# Minibinder edits against a PrcB family protein

The target was a protease complex subunit PrcB family protein from Thermoactinomycetaceae.

Target sequence: MSSQRQRSFEPKFRIISLKEQKKLPLSVTEWVHERKTVRGVSEYRRNKYSYLMISLGSRPNPGYRLELVKVETGRKETAVFVEEKFPLPGRMYPQVVVYPYLLAEVRGPVQVCLIRPDQSVVPFS

Starting binder sequence: MEEMVNMLMEALNEGREIELLDGTKLYIEDGKYIVDVKGEKFAFTREQMYKFTERVVKKNLQQ

The two are predicted to dock like this:
């Protein structure tokens, strides 16, 4: 029997790339467009899973980025660790607005944590 | 300035959306560069978007 991909389970947390996001239903893409402008964590519930957005809100140049650091899956919840990357000091950046965010497909409860520059970990807010 | 123009083009090529101060949005859709003026979409070639972003950077530097 050739594989049906060798397994049928879905991960509890999966990043949706920007390329894959272009293939999402219109209702989801409209939600992303609307919610990426507000700093925080947003959830769009579907039947068996949710879309989770982690957003920095608006930032004044493309040197700001949001990066996934690690994901720790537990029995009761998934812990997601993210880090904000800042523009390099002394480097010139174009003055434009960007909306750094991550979008994920999630199953079950998720807690999002921010790793700050001093390496301390706090709830994302 | 060439470095800042390249930063904008790289951000677009990565799939990021850029919003200009006047609210105009830049992004890639269906393999084409898009300049989106309040919902009205104009498809640009790579060369056209490069020149457009040059004008954006020049305007930034004049302020």

All structures and effects on binding described here were computed, not measured.

## The binder's first helix, adjoining loop and first strand

In round 1, predicted binding after E3A and R16Y was far worse than that of the running best, then the starting design. Alanine in the binder's first helix gave up Glu3's salt bridge to target Arg91. In the binder's loop, Tyr16 rested against target Leu18, whereas Arg16 had hydrogen-bonded to the backbone of target Pro62 and Tyr64. Binder Met7 also traded target Arg91 for Pro62. Lost polar contacts may explain the decline, but the two edits could not be separated.

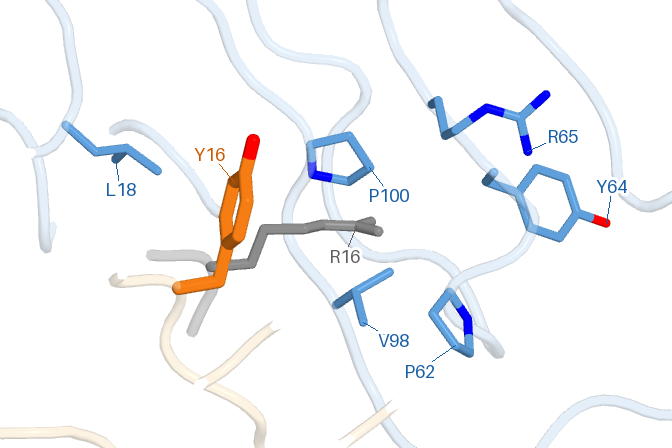
R16Y near target Leu18, Pro62, Tyr64 and Arg65, with the old side chain in gray, the new one in orange and target residues in blue. In every panel, a dashed line is a polar contact in that particular model; the text counts only contacts that most of the models share.

In round 2, I18Y was predicted to lower affinity sharply. Ile18, in the binder's first strand, had packed against target Val96. With tyrosine the complex could not be modelled reliably, suggesting that a large ring with a polar tip did not fit this nonpolar contact.

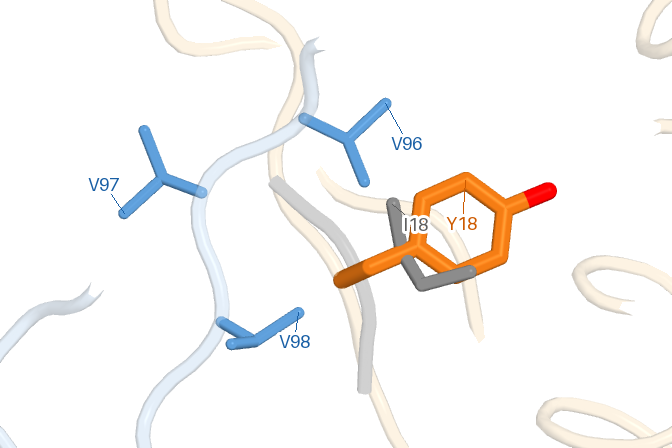
I18Y beside target Val96, Val97 and Val98.

In round 3, I18V left the binder's modelled hold on the target about as it was. Valine, one carbon smaller but also branched and nonpolar, still reached target Val96. The position apparently tolerated trimming, but with no gain Ile18 stayed.

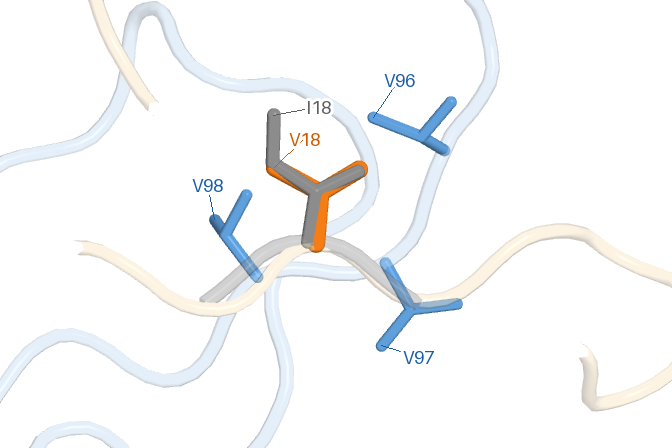
I18V with target Val96, Val97 and Val98.

In round 4, computed binding after E19D was worse than that of the running best. Like Glu19, the aspartate paired its backbone with that of target Val97 and both touched and hydrogen-bonded to target Tyr99. The shorter residue no longer packed against Val97, however, which may account for the loss.

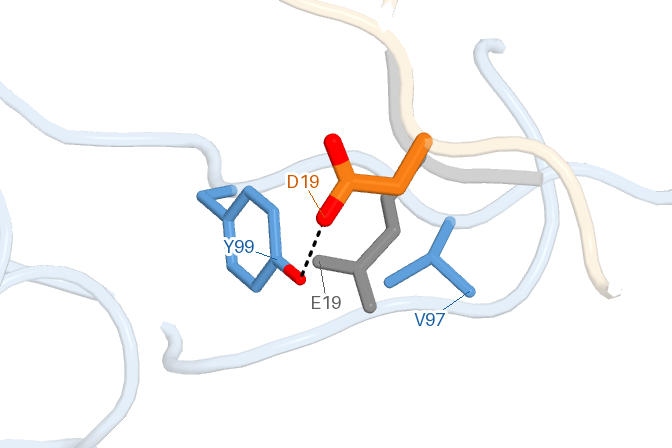
E19D next to target Val97 and Tyr99.

## Contacts along the target's Arg91–Pro100 loop and nearby

In round 5, M4L with M7N was expected to reduce affinity greatly. In the binder's first helix, Met4 had lain against target Met92, Tyr93 and Pro94, and Met7 against Arg91 and Tyr93. No dependable binding arrangement emerged for the variant. Leucine preserves nonpolar character while asparagine is short and polar, making M7N the likelier cause, although this round did not isolate it.

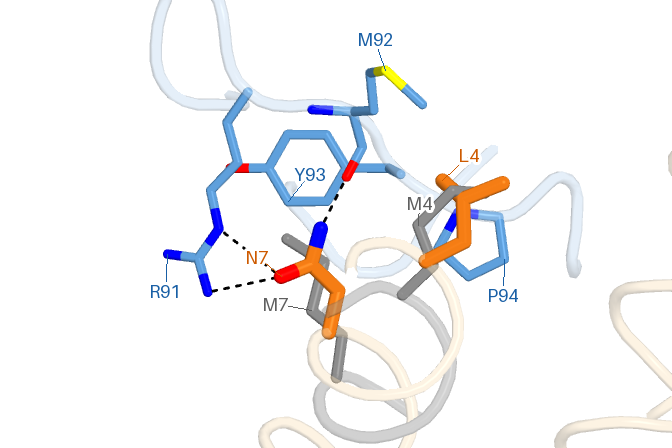
M4L and M7N facing target Arg91, Met92, Tyr93 and Pro94.

In round 6, E3H left the predicted grip essentially unchanged. Binder His3 replaced the salt bridge to target Arg91 with a hydrogen bond to the backbone of Met92, and binder Ile28 lost its backbone hydrogen bond to target Lys22. The salt bridge thus seemed dispensable, at least when another polar contact took its place. The edit was not kept.

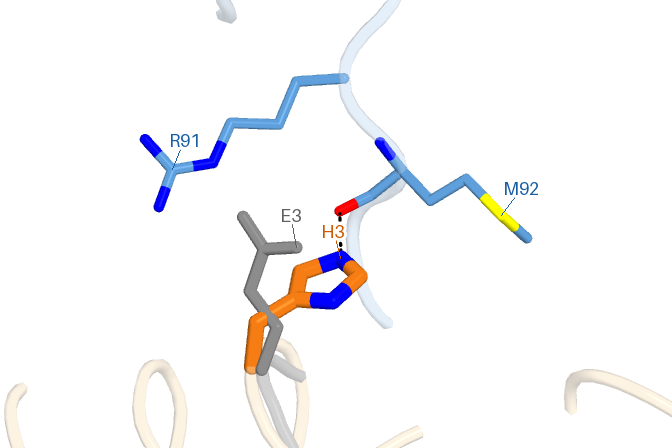
E3H near target Arg91 and Met92.

In round 7, modelled binding after L8Y fell far below that of the running best. Leu8, in the binder's first helix, had nestled against target Pro94 and Val96, and with tyrosine the binder's placement became uncertain. Either the ring's bulk or its hydroxyl could have been unsuited to this nonpolar patch.

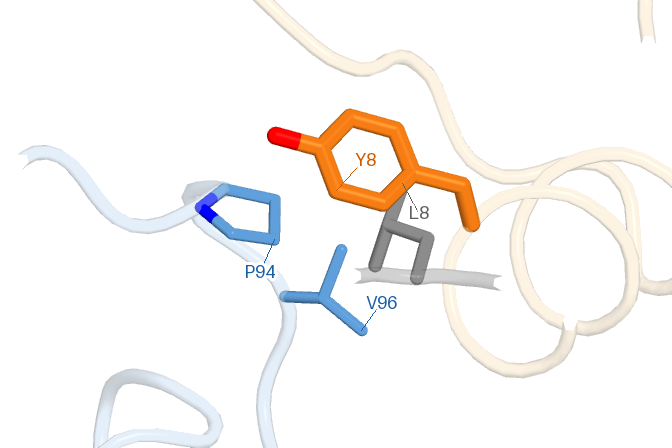
L8Y beside target Pro94 and Val96.

In round 8, R16W with N60M was predicted to raise affinity. Binder Trp16 packed against target Leu18 and Tyr101, giving up arginine's hydrogen bonds but also removing a positive charge from beside target Arg65. In the binder's second helix, Met60 lost asparagine's hydrogen bond to the backbone of target Gln95, but lay against both Gln95 and Pro94. Binder Glu19 stopped packing against target Tyr99.

Broader nonpolar contact plausibly outweighed the lost hydrogen bonds, though neither edit could be credited alone. Tyr16 had also removed the charge in round 1, so that relief was no guarantee of a gain. Both edits were carried forward in the new running best.

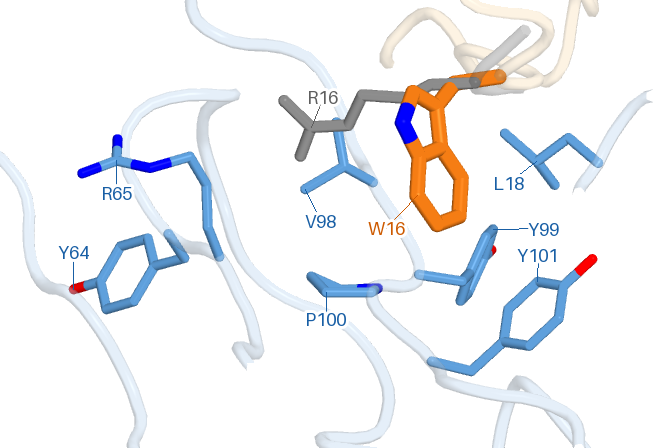
R16W among target Leu18, Tyr64, Arg65 and Tyr101.

In round 9, L8F left the computed hold much looser than that of the running best. As with tyrosine, leucine's fit against target Pro94 and Val96 gave way to a complex that could not be placed with confidence. Phenylalanine has no hydroxyl, so ring size or shape was probably the shared problem.

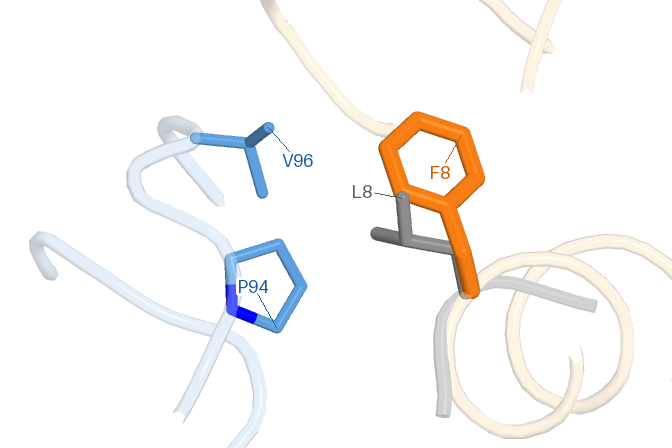
L8F beside target Pro94 and Val96.

In round 10, predicted binding after E19Y was on par with that of the running best. Binder Tyr19 retained the backbone pairing with target Val97, packed against Val97 and Tyr99, and hydrogen-bonded to Lys36 instead of Tyr99. These changes apparently balanced out, and Glu19 stayed. Together with E19D, this suggested that sufficient reach mattered more here than negative charge.

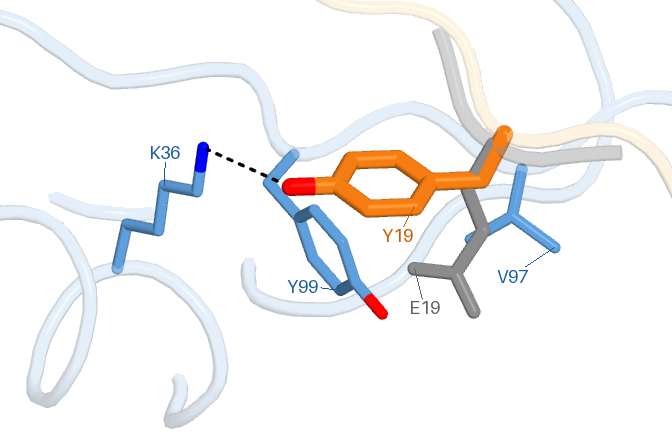
E19Y with target Lys36, Val97 and Tyr99.

In round 11, M4A was expected to lower affinity. Binder Met4 had spanned target Met92, Tyr93 and Pro94, whereas alanine reached only Pro94. A methyl group was probably too small to cover this stretch of the loop.

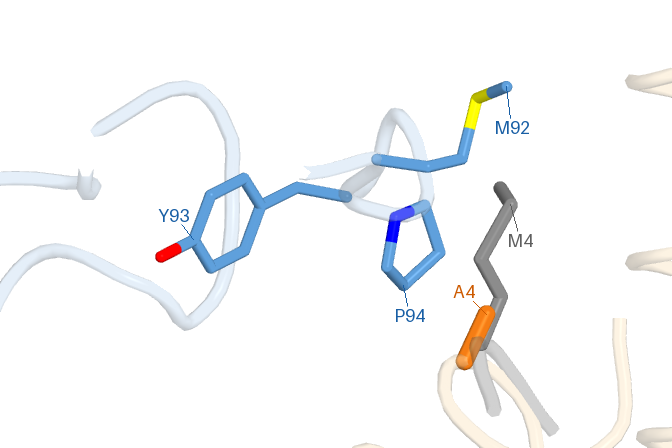
M4A facing target Met92, Tyr93 and Pro94.

In round 12, M4L with L61M left the modelled hold about as it was, and neither edit was retained. Binder Leu4 met the same target residues as methionine had. In the binder's second helix, Leu61 had only grazed target Met92, and Met61 made no lasting contact. Leucine therefore looked acceptable at position 4, adding to the suspicion that M7N had caused the decline in round 5.

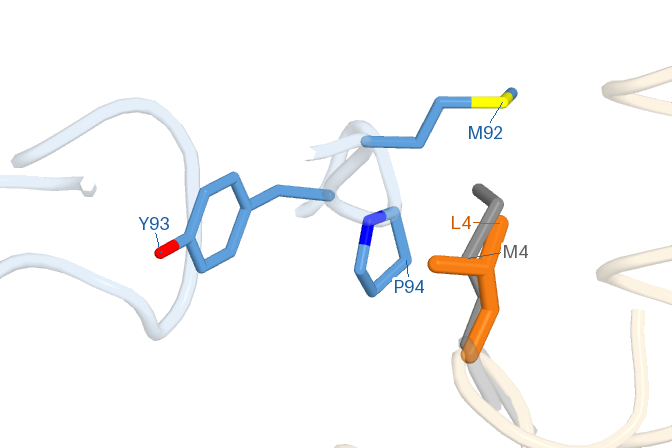
M4L facing target Met92, Tyr93 and Pro94.

In round 13, computed binding after A11V was better than that of the running best. Ala11, in the binder's first helix, had no stable contact with the target, and valine just brushed target Pro62. Binder Met7 gained contact with Pro62 while losing Arg91, and binder Met4 lost Tyr93. The larger side chain may have changed how the helix sat, since its own faint contact hardly explained the gain. A11V joined the running best.

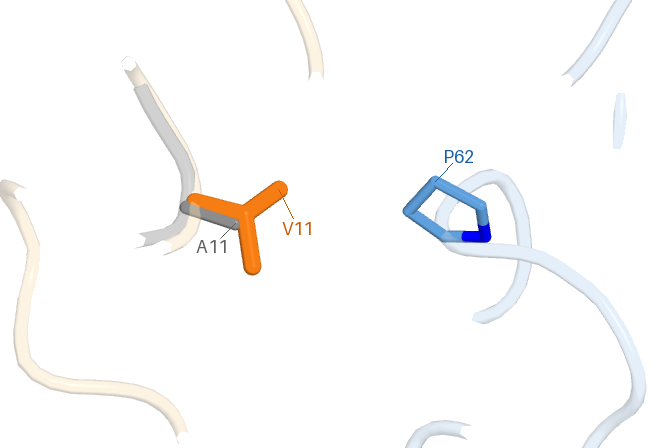
A11V near target Pro62.

In round 14, E3Y with M4F was predicted to reduce affinity. Binder Tyr3 made a hydrogen bond to target Arg91 in place of the salt bridge. Binder Phe4 added target Tyr93 to the existing contacts with Met92 and Pro94, while binder Met60 lost Gln95. Two adjacent rings may have disturbed the fit, but neither edit was tested alone. Touching more of the loop at position 4 did not ensure a better design.

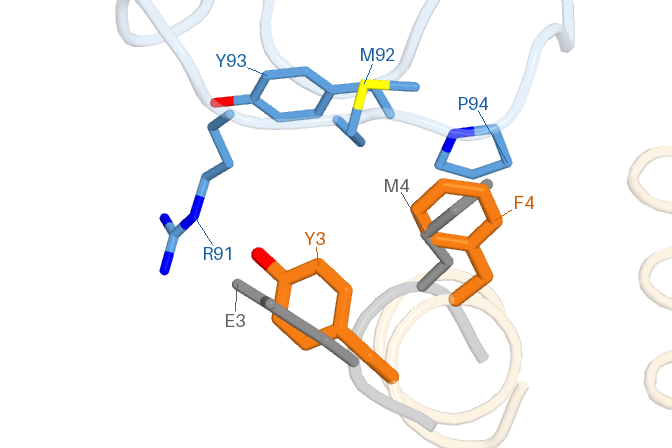
E3Y and M4F along target Arg91, Met92, Tyr93 and Pro94.

## Positions at and beyond the edge of the interface

In round 15, A43T left the predicted hold much the same. Neither alanine nor threonine at this position in the binder's fourth strand engaged the target consistently, which fitted the neutral outcome. Ala43 was retained.

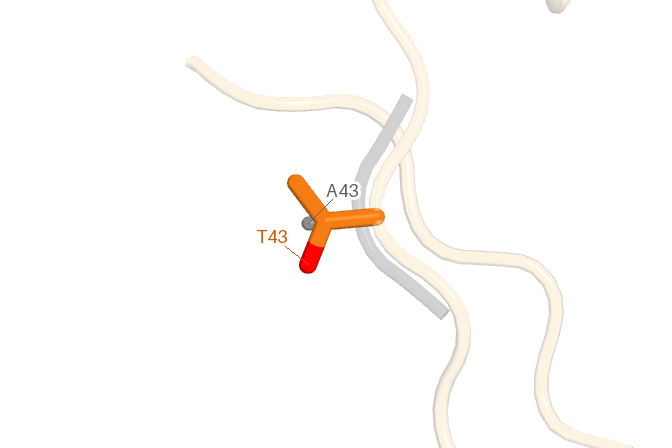
A43T, with no target residue close enough to be drawn.

In round 16, modelled binding after K51E was better than that of the running best. Position 51, in the binder's second helix, made no persistent target contact before or after, although binder Met4 regained its packing against target Tyr93. The charge reversal may have acted through longer-range electrostatics or the binder's own fold, but the contacts did not establish a cause. K51E was carried forward.

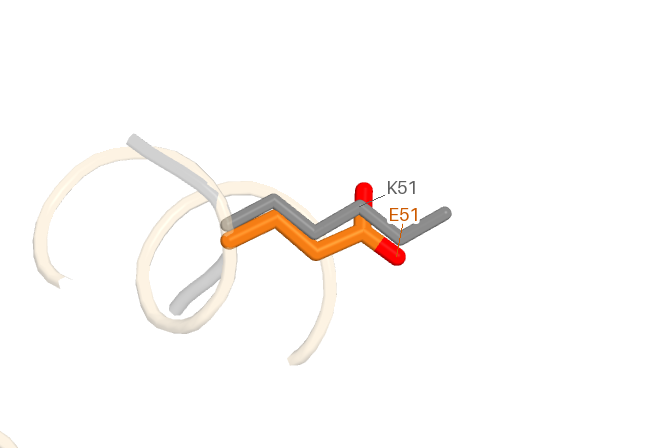
K51E, with no target residue near enough to be shown.

In round 17, L20R was expected to lower affinity. Leu20, in the binder's first strand, had lightly touched target Val96. Arginine made no stable contact, although binder Ile18 gained one with target Val98. A charged side chain may have been unsuited to this nonpolar border, or may have disturbed the binder's own packing. Leu20 stayed.

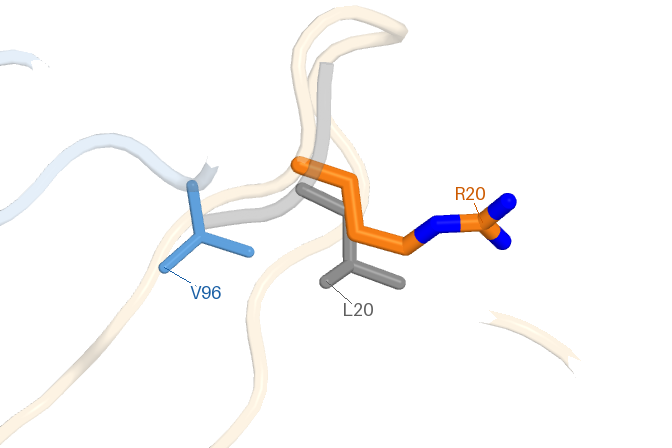
L20R near target Val96.

## The complete interface

The overall best design carried A11V, R16W, K51E and N60M. Its interface was modelled with confidence, and its predicted binding was far better than that of the starting design.

Final binder sequence: MEEMVNMLMEVLNEGWEIELLDGTKLYIEDGKYIVDVKGEKFAFTREQMYEFTERVVKKMLQQ

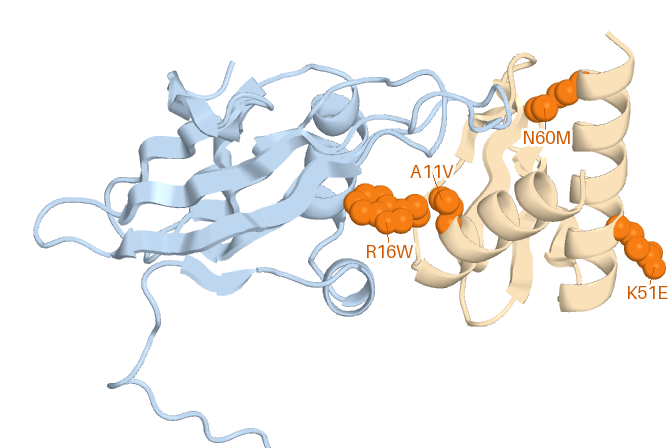
The whole final complex, with the target in pale blue, the binder in pale orange and side chains that differ from the start as orange spheres.

The predictions favored nonpolar side chains of suitable size along the target's loop from Met92 to Val96. On the binder, this meant methionine or leucine at position 4, leucine at 8, and isoleucine or valine at 18, with Met7 retained against target Pro62 and Tyr93. They also favored the pairing of Trp16, against target Leu18 and Tyr101, with Met60, against target Pro94 and Gln95. Binder Val11 and Glu51 helped for less evident reasons.

Among the polar contacts, binder position 19 paired its backbone with target Val97 and accepted glutamate or tyrosine, while position 3 accepted glutamate or histidine. The best design also linked binder Glu17 to target Lys36, binder Lys25 to target His33, and the backbone of binder Ile28 to target Lys22, though none of these binder residues was edited.

The predictions weighed most heavily against aromatic rings at binder positions 8 and 18 and, with less certainty, a short polar residue at 7. They also disfavored alanine at 4, aspartate at 19, arginine at 20, and the pairs E3A with R16Y and E3Y with M4F.